Recognition of a YwqK family antitoxin by a nanobody

A surface that mixes carboxylates with aromatic rings poses a double problem: a binder must displace water from the rings while compensating any charges it buries. The bacterial YwqK family antitoxin, part of a toxin-antitoxin system, presents such a site across its strands and loops. All structures and binding effects described here are computed, not measured.

Target sequence: MSDSKSKFIHINNTDIKQLDDDGKPLNGIRIYADDFDNGMKTILRFRNGFLDGDLFNNSGELVLQKPAVESEGHQEYWRKNKLHRDNGEPAVYSEGFKEKEWWENGVRIIK

Starting nanobody: QVKLEESGGGLVQAGRSLRLSCAASEHLSRLKTMGWFRQAPGKERESVAVITSVRSRTSYADSVKGRFTISRDNAKKTLYLQMNSLKPEDTAVYYCAARDYSNPDELSWGQGTQVTVSS

Structure prediction before any mutation:
Amino acid sequence: MSDSKSKFIHINNTDIKQLDDDGKPLNGIRIYADDFDNGMKTILRFRNGFLDGDLFNNSGELVLQKPAVESEGHQEYWRKNKLHRDNGEPAVYSEGFKEKEWWENGVRIIK
Amino acid sequence: QVKLEESGGGLVQAGRSLRLSCAASEHLSRLKTMGWFRQAPGKERESVAVITSVRSRTSYADSVKGRFTISRDNAKKTLYLQMNSLKPEDTAVYYCAARDYSNPDELSWGQGTQVTVSS
Repeated sequence: MSDSKSKFIHINNTDIKQLDDDGKPLNGIRIYADDFDNGMKTILRFRNGFLDGDLFNNSGELVLQKPAVESEGHQEYWRKNKLHRDNGEPAVYSEGFKEKEWWENGVRIIK
Repeated sequence: QVKLEESGGGLVQAGRSLRLSCAASEHLSRLKTMGWFRQAPGKERESVAVITSVRSRTSYADSVKGRFTISRDNAKKTLYLQMNSLKPEDTAVYYCAARDYSNPDELSWGQGTQVTVSS
């Protein structure tokens, strides 16, 4: 393995942090093109090394939950490497947004 | 992390048909793309057929176009490969593979199922 740049290893439901090229916890958006899927892009959002779509203000208060994973017709909400959405809202929209799943702290809620 | 398990392989006469199945541990809508690959003895693993979750777009290797059909059944969490007009050249271990949306760097692979086509 010789990629000296970022190699993103997402580990679902773990406390393992992704690191940037400087060895620090990864923050911000990363975009993946997928040759297998005809180059269609997937956007990942990281906060403090975790797959996490939460946005905080300068006072440390949560102001918005954004999808941490986005692709054509697909969105996933994650908090600290776990599927999650507040207030009973769906954490996964799939199949062109026709299908929905509910998740809390990495546990699927059957509705 | 998605677990994939192939079945339906076996010995079949040339010109006959066979249907492979791939059971997934996750709902297929959680997977961005799924596909079938094969590896014959002494050869590299090659793509056979691919299907996307969104819009169910398909693509096929030139060597199987018109003979093989990929499909999926979301309710059964199962991907299929219908193989018609089999040739001895189709003899290989067939693998199911998938890529989820949250881990785009890695494919998940099944264990493989042997297909042997006799003349």

Numbering is sequential along each chain and follows no antibody scheme.

1. The Arg99→Phe variant is predicted to lose much of the starting design's affinity. In the binder's CDR3 loop, Arg99 lies against target Asp34 and forms a salt bridge with it. Phenylalanine offers bulk without charge, so the missing ion pair is a likely cause, although the variant cannot be placed reliably on the target.

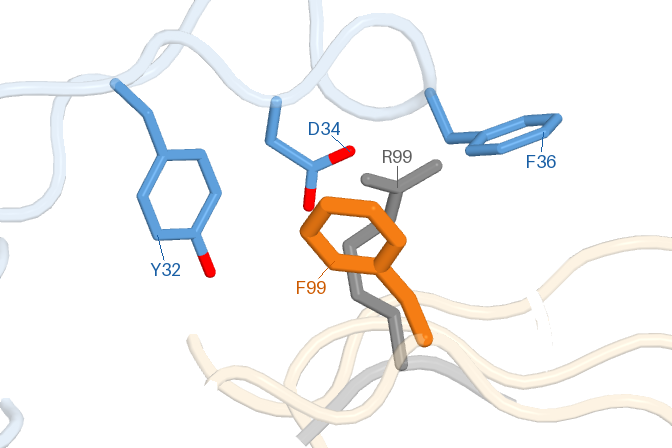
Arg99→Phe, with the old side chain gray, the new one orange, and target Tyr32, Asp34 and Phe36 blue. Here and below, any dashes link polar atoms that lie close in one sampled model; the text counts only contacts that most of the models share.

2. Modelled binding for Ser29→Ala seems far weaker than for the starting design. This CDR1 serine hydrogen-bonds to target Ser94 and Glu99 and touches Glu95. Alanine lacks the hydroxyl, which may account for the loss, but its own contacts are uncertain.

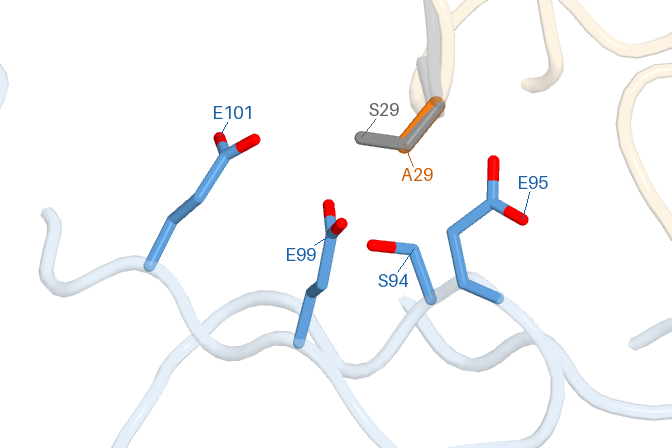
Ser29→Ala, overlaid on the earlier pose, with target Ser94, Glu95 and Glu99.

3. Introduced into CDR1, Thr33→Glu is a large predicted setback for binding. The threonine rests on target Phe36, which lies between Asp34 and Asp37. No dependable pose emerges for the variant, but an added carboxylate would plausibly be repelled by this acidic loop.

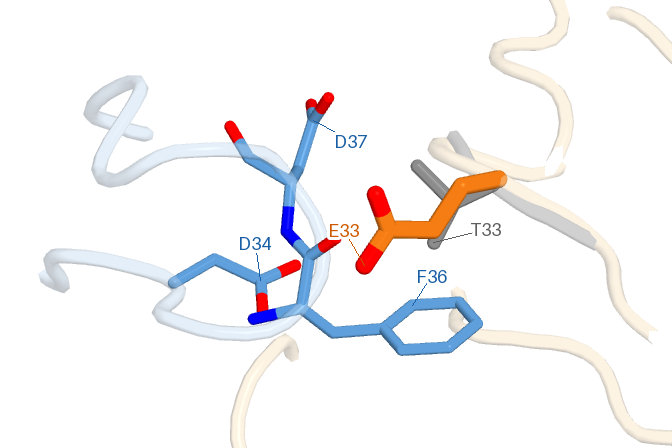
Thr33→Glu, overlaid on the earlier pose, with target Asp34, Phe36 and Asp37.

4. As far as computed binding goes, Ser102→Asn is detrimental. The small CDR3 serine sits against target Trp78. A larger amide may fit poorly beside the indole ring, though the modelled complex is too uncertain to confirm this.

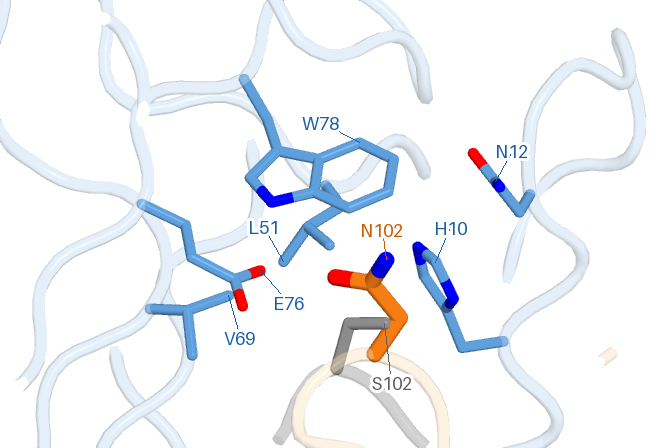
Ser102→Asn, overlaid on the earlier pose, with target His10, Glu76 and Trp78.

5. Arg30→Lys sharply lowers predicted affinity. In the starting design, this CDR1 arginine lies against target Glu101. Lysine keeps the charge, so the reach or flat shape of the guanidinium group may matter, but the variant yields no trustworthy geometry to inspect.

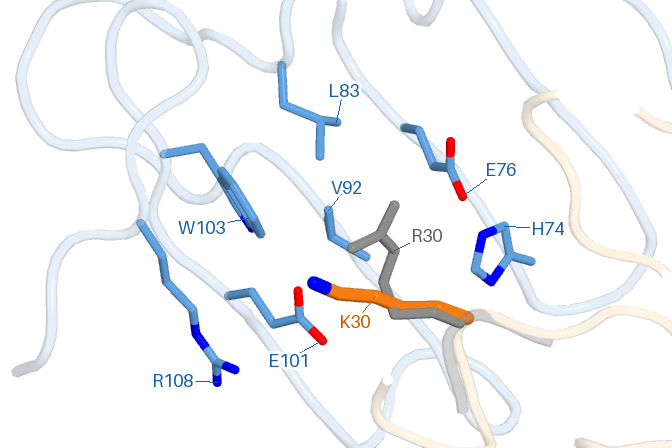
Arg30→Lys, overlaid on the earlier pose, with target Glu76, Glu101 and Trp103.

6. Taken together, Tyr101→Phe and Asp105→Gly in CDR3 are a predicted gain for binding. Phe101 keeps the tyrosine's packing against target Ser71 and His74, whereas Gly105 gives up the aspartate's contact with target Tyr32. Binder Ser29, Arg30 and Ser53 also lose contacts with target Ser94, Glu101 and Glu95, respectively. Shedding a hydroxyl or a negative charge may ease burial against an acidic surface, but neither mutation can be credited alone. Both are carried forward.

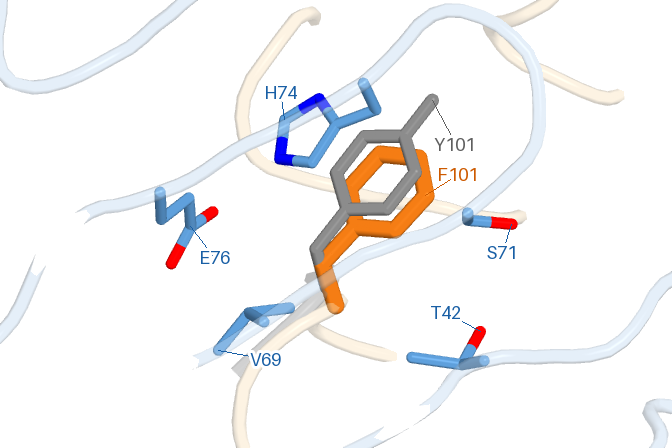
Tyr101→Phe, with target Ser71, His74 and Glu76.

7. The Ser56→Asp variant is expected to gain affinity over the best design so far. Neither residue at this CDR2 position makes a lasting contact with the target, so the contacts do not explain the gain. Asp56 is retained.

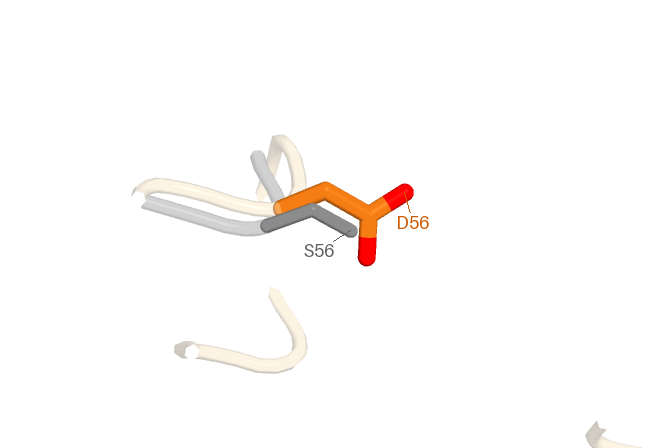
Ser56→Asp, with no target residue near enough to be drawn.

8. With Phe101→Leu and Glu106→Pro, computed binding seems much weaker than for the best design so far. Beforehand, binder Phe101 meets target Ser71 and His74, while binder Glu106 only grazes target Phe8. Leucine removes a flat ring and proline constrains the CDR3 backbone. Either could be responsible, and the variant has no reliable pose.

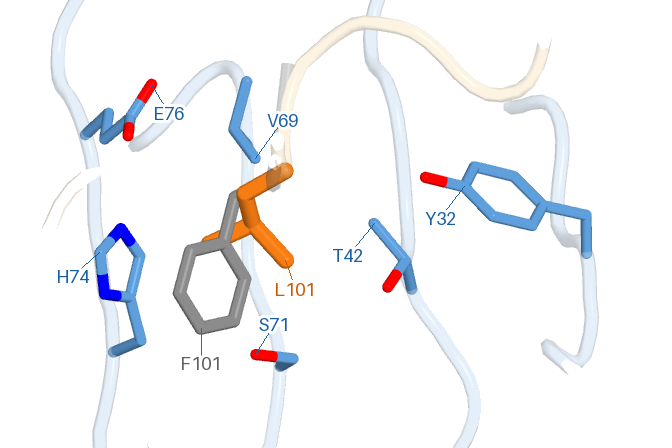
Phe101→Leu, with target Tyr32, Ser71 and His74.

9. Introduced again, now into the best design so far, Thr33→Glu is a severe setback for predicted binding. The glutamate keeps contact with target Phe36, touches Asp37 and hydrogen-bonds to its backbone, but brings a negative charge close to Asp34. Binder Arg57 replaces Lys32 as a salt-bridge partner of target Asp37, and binder Ser29 loses its hydrogen bond to target Glu95. Repulsion and these rearrangements probably outweigh the added contacts.

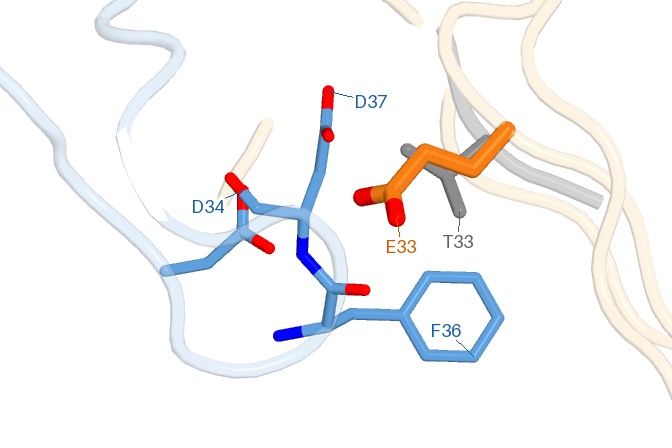
Thr33→Glu, with target Asp34, Phe36 and Asp37.

10. For modelled binding, Lys32→Thr is detrimental. This CDR1 lysine forms a salt bridge with target Asp37, lies along Met40, and hydrogen-bonds to the Met40 backbone and to Thr42. Threonine instead touches target Tyr32, and the binder adopts a different pose. A short, neutral side chain presumably cannot hold the lysine's partners together.

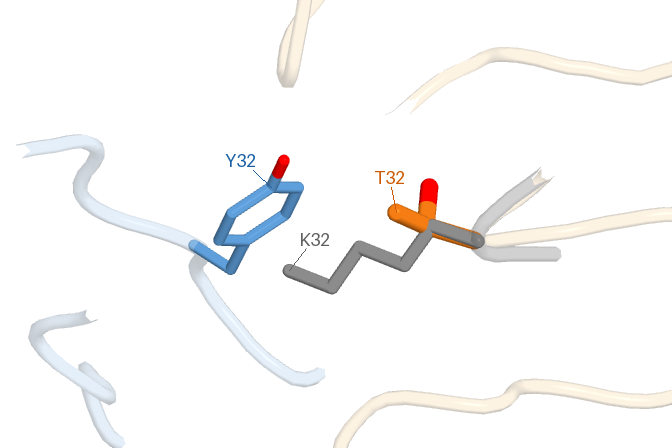
Lys32→Thr, with target Tyr32 and the earlier binder overlaid on the new pose.

11. Thr33→Ser raises the binder's predicted affinity. Serine preserves the contact with target Phe36 and adds both packing and a hydrogen bond to Asp37. Removing the methyl group may let the hydroxyl turn toward the acidic loop, without the charge that glutamate brings. Ser33 joins the best design so far.

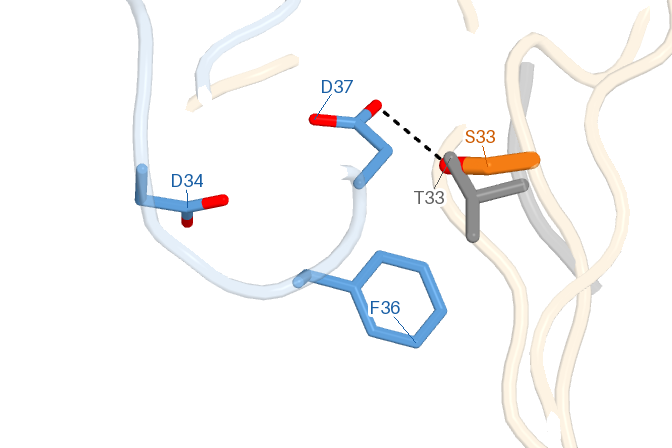
Thr33→Ser, with target Asp34, Phe36 and Asp37.

12. On its own, Phe101→Leu is a large loss for computed binding. Leucine still reaches target His74 but no longer Ser71. Binder Arg30 gains a salt bridge to target Glu101, while binder Ser29 loses its hydrogen bond to Glu95, and binder Ser33 and Val54 lose packing against target Asp37 and Met40. Since tyrosine and phenylalanine both span the two strand residues, ring shape appears to matter beyond hydrophobicity.

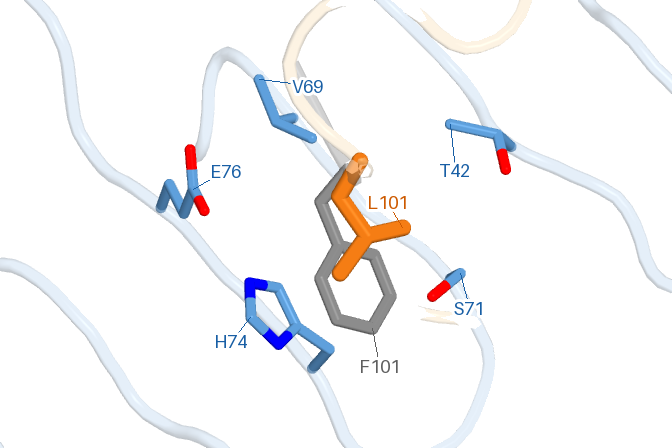
Phe101→Leu, with target Val69, Ser71 and His74.

13. The Arg30→Gln variant is predicted to lose affinity. In the best design so far, Arg30 pairs with target Glu76, whereas glutamine finds no stable partner. Binder Asn103 and Pro104 gain contact with target Phe8, but the hydrogen bond from binder Ser29 to Glu95 disappears. Together with the lysine variant, this suggests a preference for arginine itself.

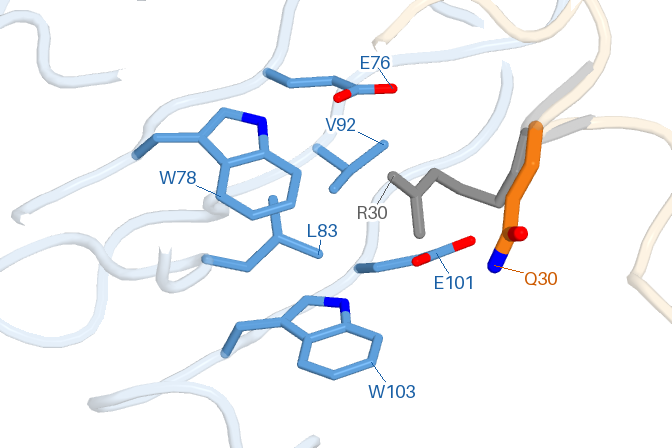
Arg30→Gln, with target Glu76, Trp78 and Glu101.

14. Predicted binding for Arg99→Tyr seems far weaker than for the best design so far. Arginine bridges to target Asp34 and leans on Phe36. Tyrosine touches both but cannot form the ion pair. As with phenylalanine here, aromatic bulk appears to be a poor substitute for positive charge.

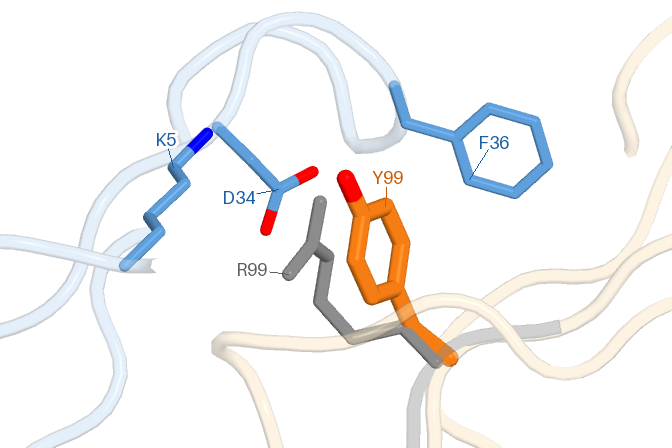
Arg99→Tyr, with target Lys5, Asp34 and Phe36.

15. Introduced into CDR2, Arg57→Gly is a setback for modelled binding. The arginine's salt bridge to target Glu72 vanishes, and glycine supplies no replacement. Binder Lys32 and Arg99 gain contacts with target Asp37, while binder Ser33 loses its packing there and Ser29 its hydrogen bond to target Glu95. The lost bridge probably contributes, although glycine may also loosen the loop.

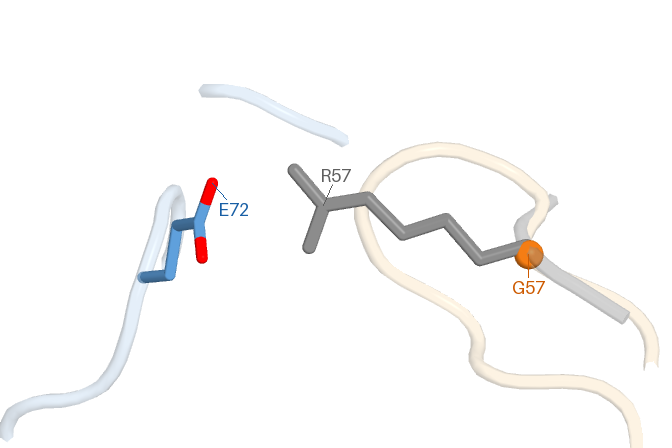
Arg57→Gly, with target Glu72.

16. As far as predicted binding goes, Ser53→Tyr is strongly detrimental. The CDR2 serine only brushes target Glu95, whereas tyrosine lies against Ser94 and Glu95 and hydrogen-bonds to the latter's side chain and backbone. Yet Glu95 loses its salt bridge with binder Arg72 and its hydrogen bond with binder Ser29. Packing around target Asp37 also shifts from binder Ser33 to Lys32 and Thr52. The ring seems to displace better interactions than it provides.

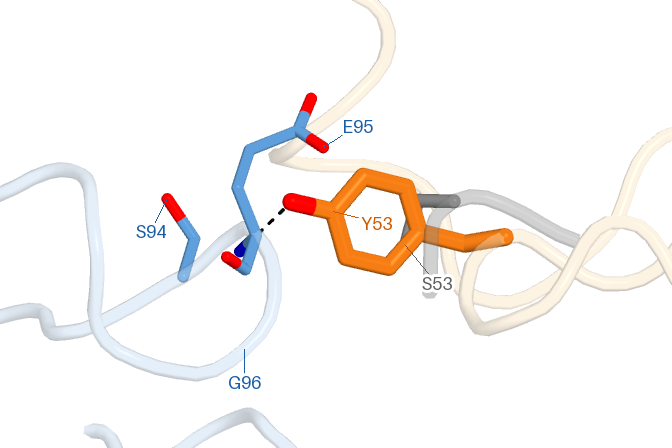
Ser53→Tyr, with target Ser94, Glu95 and Gly96.

The best design overall is variant 11, which carries Thr33→Ser, Ser56→Asp, Tyr101→Phe and Asp105→Gly. It is predicted to bind far better than the starting nanobody, with moderate confidence in the modelled interface.

Final sequence: QVKLEESGGGLVQAGRSLRLSCAASEHLSRLKSMGWFRQAPGKERESVAVITSVRDRTSYADSVKGRFTISRDNAKKTLYLQMNSLKPEDTAVYYCAARDFSNPGELSWGQGTQVTVSS

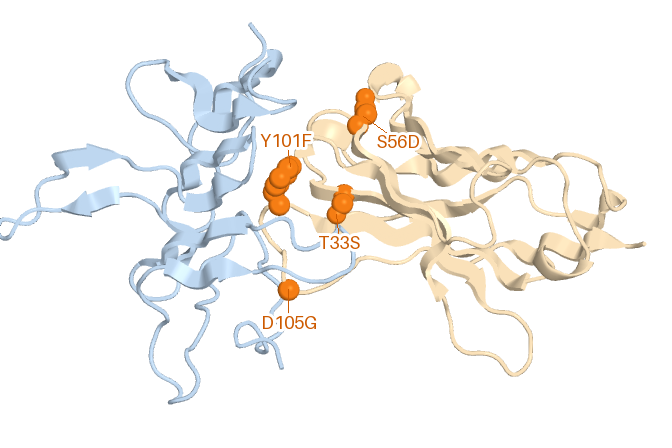
The final complex, with the target pale blue, the binder pale orange, and side chains that differ from the start as orange spheres.

The predictions favor a binder that meets this target's carboxylates with long, positive side chains: Arg30 for target Glu76, Lys32 for Asp37, Arg57 for Glu72 and Arg99 for Asp34. They also favor small hydroxyl donors at binder positions 29 and 33, a small residue at 102 beside target Trp78, and an aromatic ring at 101 against target Ser71 and His74. Other modelled contacts remain untested, including binder Phe37, Val50 and Leu107 around target Phe36, and binder Pro104 against target Tyr32 and Leu44.

The predictions disfavor removing those positive charges, exchanging binder Arg30 for lysine, placing a carboxylate at 33, or crowding position 53 with a ring. Negative charge is acceptable at 56, which makes no lasting target contact. At this site, a new contact should be weighed against the interactions it displaces.